The target is a leucine rich repeat variant from Lentzea: MQEPEETAAYFRLVCEDEVVHPDVLVAENPATSPVALFRLAAHEERAVRLALAHRADLPAKAYERLLGDSDPEVVRVAARRAHGKRFP

The starting antibody Fv, with VH and VL each numbered sequentially: VH: DVQLVESGGGLVQPGGSRKLSCAASGFTFSDYIMHWVRQAPEMGLEWVAYIFFDGDEAYYGDTVKGRFTISRDNPKNTLFLQMTSLRSEDTAMYYCARLPYKLKPDEEEMAYWGQGTSVTVSS VL: NIMLTQSPSSLAVSAGERVTMSCKSTQSLNLSSKRKKYLAWYQQKPGQSPKLLIYWASNRASGVPDRFTGSGSGTDFTLTINSVQPEDLAVYYCHQDLYTPTFGGGTKLEIK

A model of the two together, with the target as the first chain:
């Protein structure tokens, strides 16, 4: 029985499935600065970009970046939130 | 050859107004968020404001909010800080800056600061 | 908002000595992606504008000598100068913009 190595791998896999990506918490935090929100709009994790797209208070340039996202759901959510904002 | 040059400082009475300028060269000015940072005599650095690329979104430190306005003229590569209702606490060297944290993680980050322009608020 | 507390506020050392200074944040400055830590260090020599030394907590900016090393994560960050040179006389500031931008109060380094 391969106890320590397999147990550690199993815990890693289970924990990753059960945990929200830590940067989602930053993306959702009301205190995160506008410049940081703009930078997070290019984050590698889809869940982070989707969390940003749900915000009602992003800088217009952050919504613009999300509207060009590769993930169709990110684009759809960003488009709904951006309706009251001007785009360049 | 990135260069930032501030101007427009000087002596002003309390309650007065002053508009600072920063001439930018050596980079595509409209691609960058731009900052004003100030430093009172013998004191540390204090962030004042930054402004997004097109000039349509601007953000301010609590000590200047409602009194200062940051703006930019991208065709002229110029950043501005309109200061009103000046107080003795606003006495400082004012720096124009392009600060790092680009979105591309592999790019080398650089910061550029002007030489500063001095504002003295004295009765 | 985020407070950055630097310590010591000042110190004096002889050339060649190793110096360590601290910056502590009231909130974590980590992002998990690419292990980024949104903390920068600036050097301001007397009569000069600030100059970027370190970005993302540990990356040396272009032209910064190897003797400068940034480290730390979360809320605790350190700038180390391995062998202080006379030209390192300056005030050192930490800075973050993950939240409303703030600078630490500075650490003044003097050479005996």
């Amino acid at each position: 029985m391969q106890e320590p190595e397999e147990t550690a791998a199993y815990f890693r896999l289970v924990c990753e499935d059960e945990v929200v990506h830590p940067d989602v918490l930053v993306a959702e935090n009301p205190a995160t600065s506008p410049v940081a929100l703009f930078r997070l709009a290019a984050h590698e994790e889809r869940a982070v970009r989707l969390a940003l797209a749900h915000r009602a208070d992003l800088p217009a340039k952050a919504y613009e970046r999300l509207l060009g996202d590769s993930d169709p759901e990110v684009v759809r959510v960003a488009a709904r939130r951006a309706h009251g904002k001007r785009f360049p | 050859d990135v260069q930032l040059v501030e101007s427009g400082g000087g002596l002003v009475q309390p309650g007065g107004s002053r508009k600072l300028s920063c001439a930018a060269s050596g980079f595509t000015f409209s691609d960058y968020i731009m900052h004003w940072v100030r430093q009172a005599p013998e004191m540390g650095l204090e962030w004042v404001a930054y402004i997004f690329f097109d000039g349509d979104e601007a953000y301010y430190g609590d000590t200047v909010k409602g009194r200062f306005t940051i703006s930019r003229d991208n065709p002229k590569n110029t950043l501005f800080l309109q200061m009103t209702s000046l107080r003795s606490e606003d006495t400082a060297m004012y720096y124009c800056a392009r600060l790092p944290y680009k979105l591309k993680p592999d790019e080398e980050e650089m910061a550029y600061w002007g030489q500063g322009t001095s504002v003295t608020v004295s009765s | 908002n985020i407070m950055l507390t630097q310590s010591p506020s000042s110190l004096a050392v002889s050339a060649g000595e190793r110096v360590t200074m601290s910056c502590k944040s009231t909130q974590s400055l980590n992002l998990s992606s690419k292990r980024k830590k949104y903390l920068a260090w600036y050097q301001q020599k007397p009569g000069q504008s600030p100059k970027l030394l370190i970005y993302w907590a540990s990356n040396r900016a272009s032209g910064v000598p190897d003797r400068f090393t940034g480290s730390g994560s979360g809320t605790d960050f350190t700038l180390t100068i391995n062998s202080v040179q006379p030209e390192d006389l300056a005030v050192y500031y930490c800075h973050q913009d993950l939240y409303t931008p703030t600078f630490g109060g500075g650490t003044k380094l003097e050479i005996k």

All structures and outcomes here are computed rather than measured, and reflect how a structure prediction model rates each variant's interface.

## Variant 1: VH D56F

VH D56, in CDR-H2, has no steady contact with the target. With phenylalanine there, the variant comes out ahead in the prediction and becomes the reference, the design that subsequent mutations build on. The ring rests against target P88, although the VH Y101 backbone loses a hydrogen bond to target R39. Aromatic rings pair well with proline, which may explain the gain.

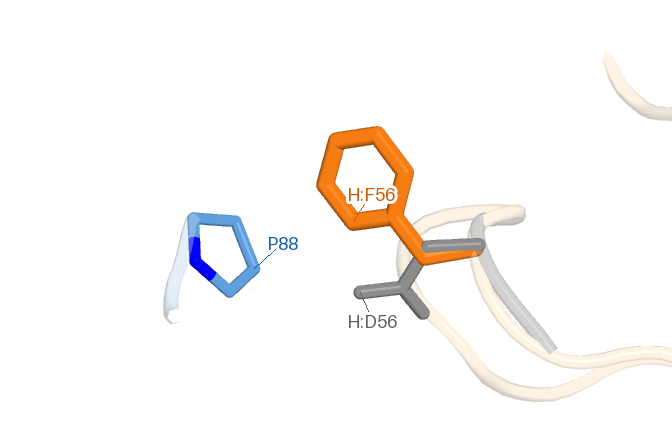
VH D56F beside target P88, with the old side chain gray, the new one orange and target residues blue. Dashes in these pictures mark polar contacts in a single prediction; the description keeps to bonds found in a majority of the models.

## Variant 2: VH F53H and F56H

VH F53 lies against target F38 and K61, and VH F56 against target P88. Turning both into histidine puts the variant behind. VH H53 keeps its partners, but VH H56 has none, and CDR-L1 loses contacts with target D23 and H43. Smaller, more polar rings may pack less well here, though neither mutation can be singled out.

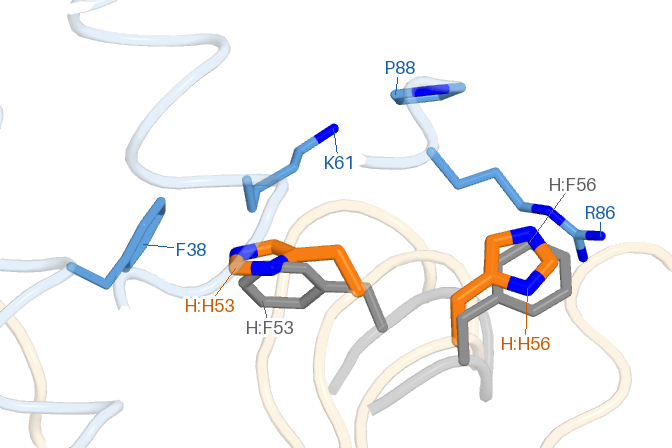
VH F53H and F56H with target F38, K61, R86 and P88.

## Variant 3: VH F52Y

VH F52 nestles among target P34, V35, F38, P59 and K61. Tyrosine adds just a hydroxyl, yet the variant falls far behind, and the model cannot place the binder confidently. This largely nonpolar pocket probably lacks room or a partner for the hydroxyl.

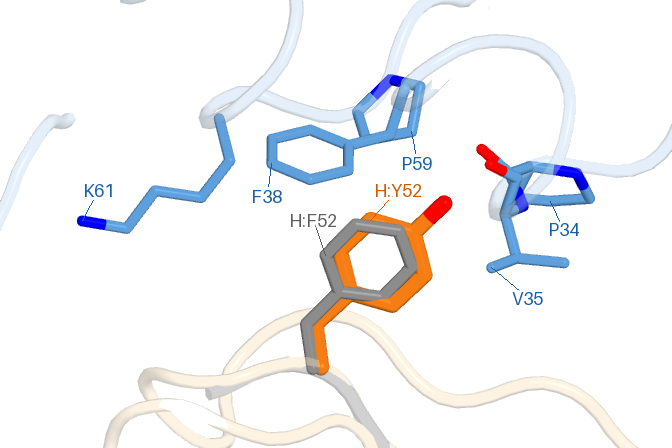
VH F52Y laid onto the reference pose, with target P34, V35, F38, P59 and K61.

## Variant 4: VL Y99E

In CDR-L3, VL Y99 covers target A31 and T32. Glutamate comes out behind. It keeps only target A31, and CDR-L1 loses contacts while CDR-H3 gains some. A flexible, charged side chain may cover these small residues less well than a broad ring.

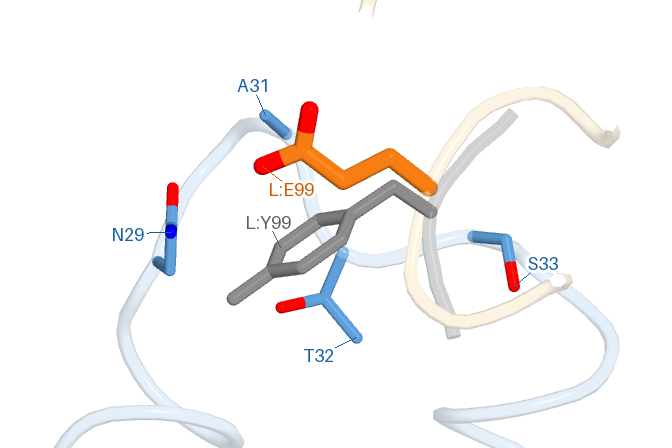
VL Y99E with target N29, A31, T32 and S33.

## Variant 5: VH Y101R and VL L98V

VH Y101, in CDR-H3, leans on target R39, while the VL L98 backbone hydrogen-bonds to target S33. The double mutant lands far behind, with no reliable binding geometry. Arginine could repel target R39, and branched valine could strain the light-chain loop, but their effects cannot be separated.

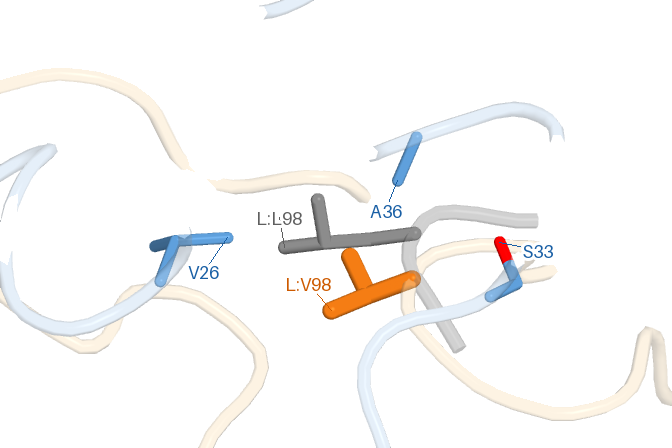
VL L98V with target V26, S33 and A36.

## Variant 6: VH Y101E

Here the tyrosine against target R39 becomes glutamate. The prediction puts it behind the reference. Despite its opposite charge, VH E101 only grazes the arginine, and VL S33 stops packing against target H43. The ring's flat surface seems more useful here than a negative charge.

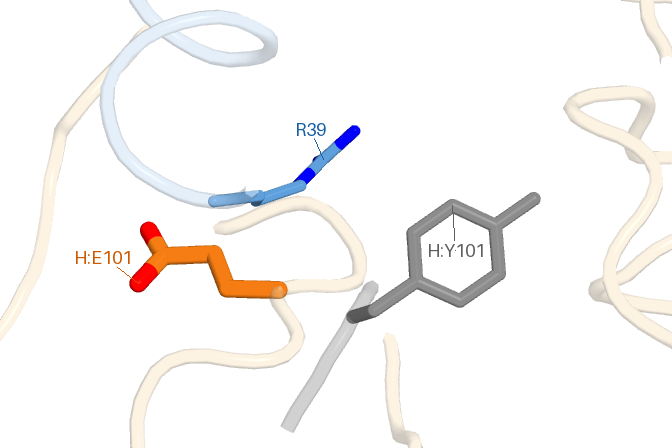
VH Y101E with target R39.

## Variant 7: VH E57D and VL L98S

VH E57 touches target P59 and A60 and hydrogen-bonds to the latter's backbone; VL L98 holds target S33 through its own backbone. Shortening both side chains brings the variant out ahead, making it the new reference.

VH D57 keeps the hydrogen bond and the contact with target P59, and VL S98 keeps the backbone bonds. Some light-chain packing on target D23, T32 and L40 disappears, so the contacts do not explain the gain, and either mutation could be responsible.

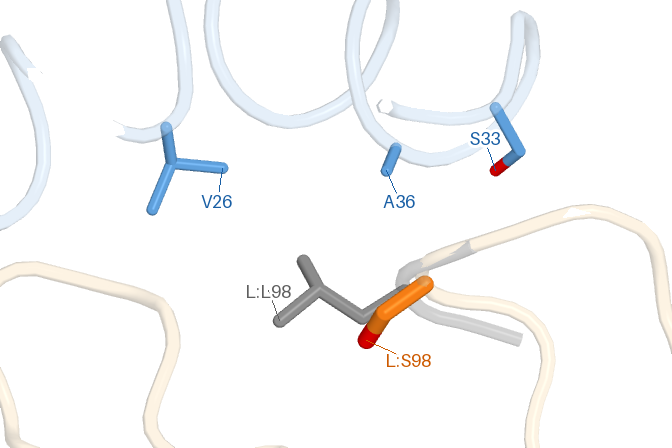
VL L98S with target V26, S33 and A36.

## Variant 8: VL S33F and Y99I

VL S33, in CDR-L1, hydrogen-bonds to target H43 and, through its backbone, to target D23. VL Y99 sits on target A31. This pair of mutations comes out behind. VL F33 meets target R39, A42 and H43 but makes neither hydrogen bond, while VL I99 only brushes target A31 and S33. The added packing apparently fails to cover those losses.

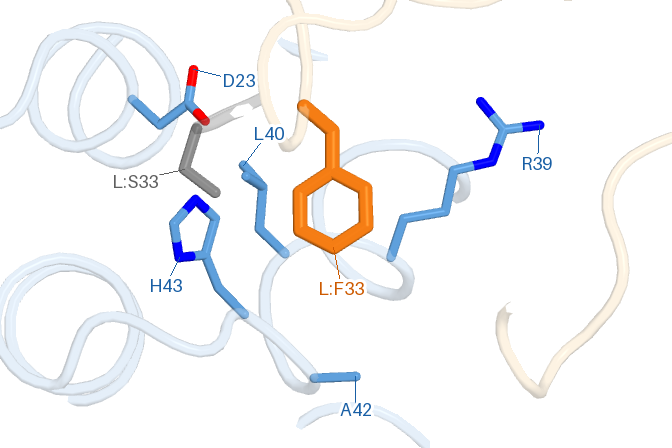
VL S33F with target D23, R39, L40, A42 and H43, the reference binder laid onto the new pose.

## Variant 9: VH Y59W

VH Y59 rests on target P34. Tryptophan drops the design far behind. The larger ring also reaches target P59, but amid other rearrangements, VH Y50 and VL S33 lose hydrogen bonds and VH Y101 leaves target R39. The extra bulk may disturb the fit across the interface.

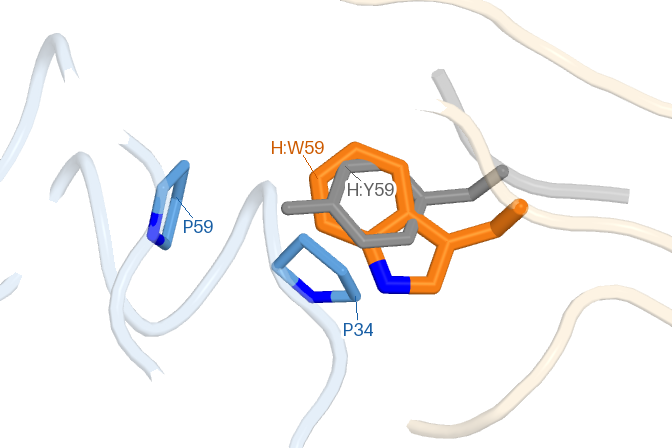
VH Y59W with target P34 and P59.

## Variant 10: VH F53L

Leucine replaces the VH F53 ring that contacts target F38 and K61. The prediction is about level, and the reference stays. Leucine reaches the same residues, suggesting that nonpolar bulk is enough here.

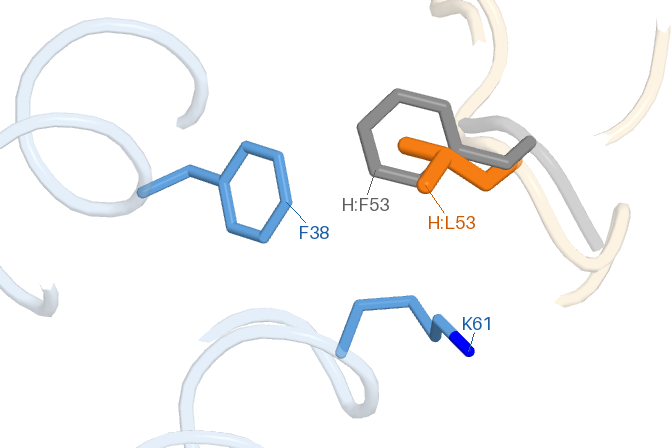
VH F53L with target F38 and K61.

## Variant 11: VL S33R

VL S33, hydrogen-bonded to target D23 and H43, now becomes arginine. This variant finishes far behind. Arginine loses both bonds and merely skims target P22. A few contacts form elsewhere, but VL D97 loses its salt bridge to target R39, and both it and VH I33 come off target V35. The long, charged side chain probably fits poorly.

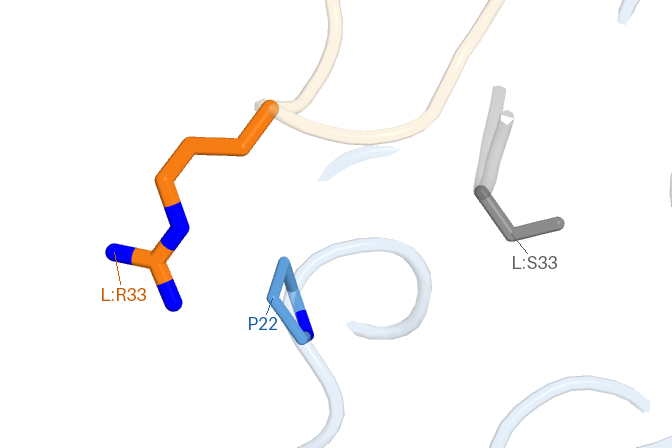
VL S33R with target P22, the reference binder laid onto the new pose.

## Variant 12: VL S32A and S33H

VL S32 only lightly touches target D23 and H43, the residues to which VL S33 hydrogen-bonds. Together, alanine and histidine come out ahead, and both join the reference.

VL A32 settles against target P22, VL H33 lies along target H43 and E44, and both backbones hydrogen-bond to target D23. VL L31 also regains target D23 and L40. The pair appears to seat the loop better, adding packing while preserving its backbone anchor.

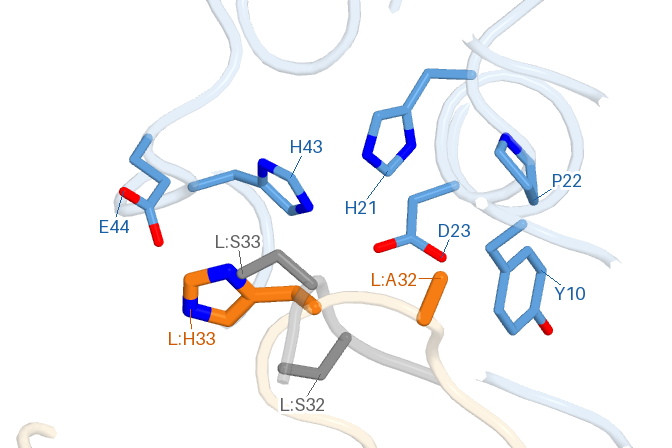
VL S32A and S33H with target Y10, H21, P22, D23, H43 and E44, the previous binder laid onto the new pose.

## Variant 13: VH P100I and VL Y99N

VH P100 just reaches target R39, and VL Y99 covers target A31. Mutating both leaves the variant far behind. VH I100 has no stable contact, VL N99 scarcely meets the target, and VH Y50 and VL L31 lose interactions. Losing proline's rigidity, tyrosine's surface or both could account for it.

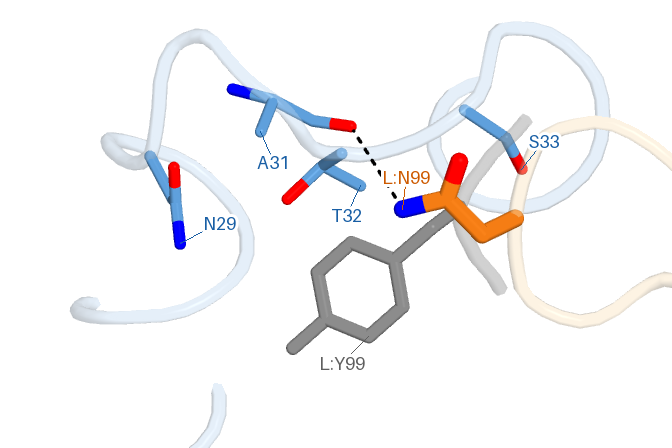
VL Y99N with target N29, A31, T32 and S33.

## Variant 14: VH Y101D and K104R

VH Y101 lies against target R39, whereas VH K104 has no consistent partner. The variant comes out behind. VH D101 trades packing for a backbone hydrogen bond to target R39, and VH R104 stays unengaged. Loss of the ring is a plausible cause, as with glutamate, though it is not isolated here.

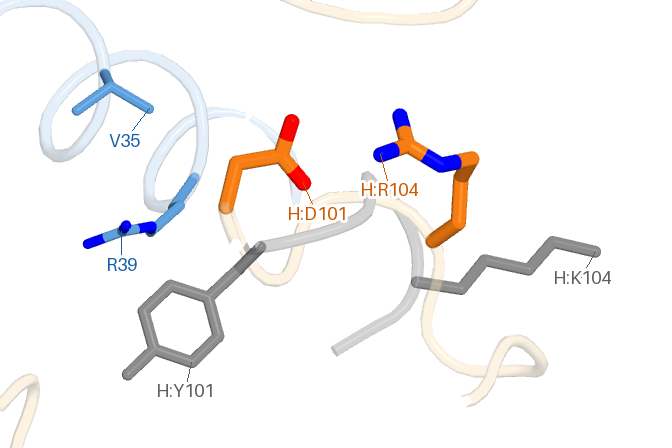
VH Y101D and K104R with target V35 and R39.

## Variant 15: VH F56S and VL R35I

In the current reference, VH F56 only grazes target R86, as VL R35 does target E6. Replacing them nevertheless sends the variant far behind. VH S56 brushes target A60 and K61, VL I35 finds no steady partner, and the binder shifts, shedding packing on target D23, V35 and R39. One or both peripheral residues may help orient it.

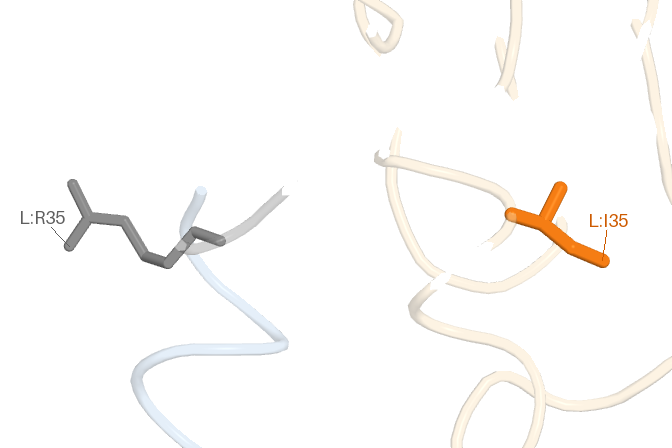
VL R35I, the reference binder laid onto the new pose, with no target residue close enough to draw.

## Variant 16: VH D54R and VL S98G

VH D54 sits against target K61, and the VL S98 backbone bonds to target S33. The prediction places this variant far behind and yields no trustworthy complex. Arginine may repel the lysine, while glycine may loosen CDR-L3.

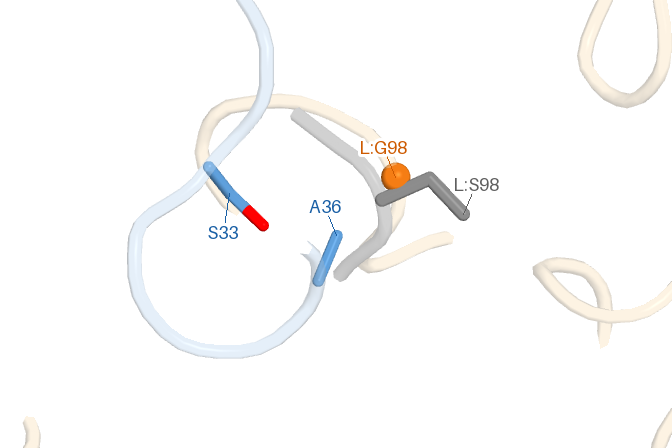
VL S98G with target S33 and A36.

## Variant 17: VH L103N and VL T100D

VH L103 presses on target F38, and VL T100 makes glancing contact with target S33. The variant ends up behind. VH N103 still meets target F38, and VL D100 remains marginal, so the contacts say little. Pulling either new polar group away from water may be costly.

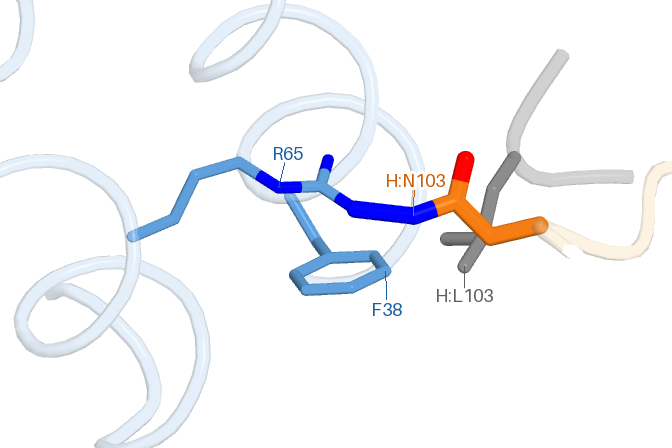
VH L103N with target F38 and R65.

## The resulting design

The best design is variant 12: VH: DVQLVESGGGLVQPGGSRKLSCAASGFTFSDYIMHWVRQAPEMGLEWVAYIFFDGFDAYYGDTVKGRFTISRDNPKNTLFLQMTSLRSEDTAMYYCARLPYKLKPDEEEMAYWGQGTSVTVSS VL: NIMLTQSPSSLAVSAGERVTMSCKSTQSLNLAHKRKKYLAWYQQKPGQSPKLLIYWASNRASGVPDRFTGSGSGTDFTLTINSVQPEDLAVYYCHQDSYTPTFGGGTKLEIK

It carries VH D56F and E57D with VL S32A, S33H and L98S. It comes out far ahead of the start in the prediction, with a confidently modelled interface.

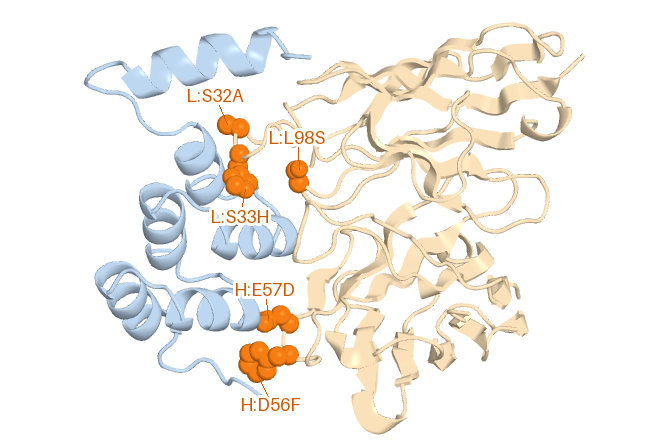
The final complex, with the target pale blue, the binder pale orange and side chains that differ from the start as orange spheres.

## What this target wants

The predictions favor nonpolar cover for target P34, V35, F38 and P59, supplied by VH I33, Y50, F52, F53, Y59 and L103. Leucine also serves at VH 53. Nearby, they favor phenylalanine at VH 56, aspartates at VH 54 and 57 beside target K61 and A60, and tyrosine at VH 101 against target R39.

On the light chain, the favored arrangement has VL L31, A32 and H33 packed around backbone hydrogen bonds to target D23. VL D97 and S98 hold target S33 through their backbones, VL D97 pairs with target R39, and the VL Y99 ring covers target A31.

The clearest mutations to avoid in these predictions are VH F52Y, VH Y59W, VL S33R, and glutamate in place of VH Y101 or VL Y99. A larger side chain or a complementary charge is no guarantee of a gain when it costs existing packing or hydrogen bonds.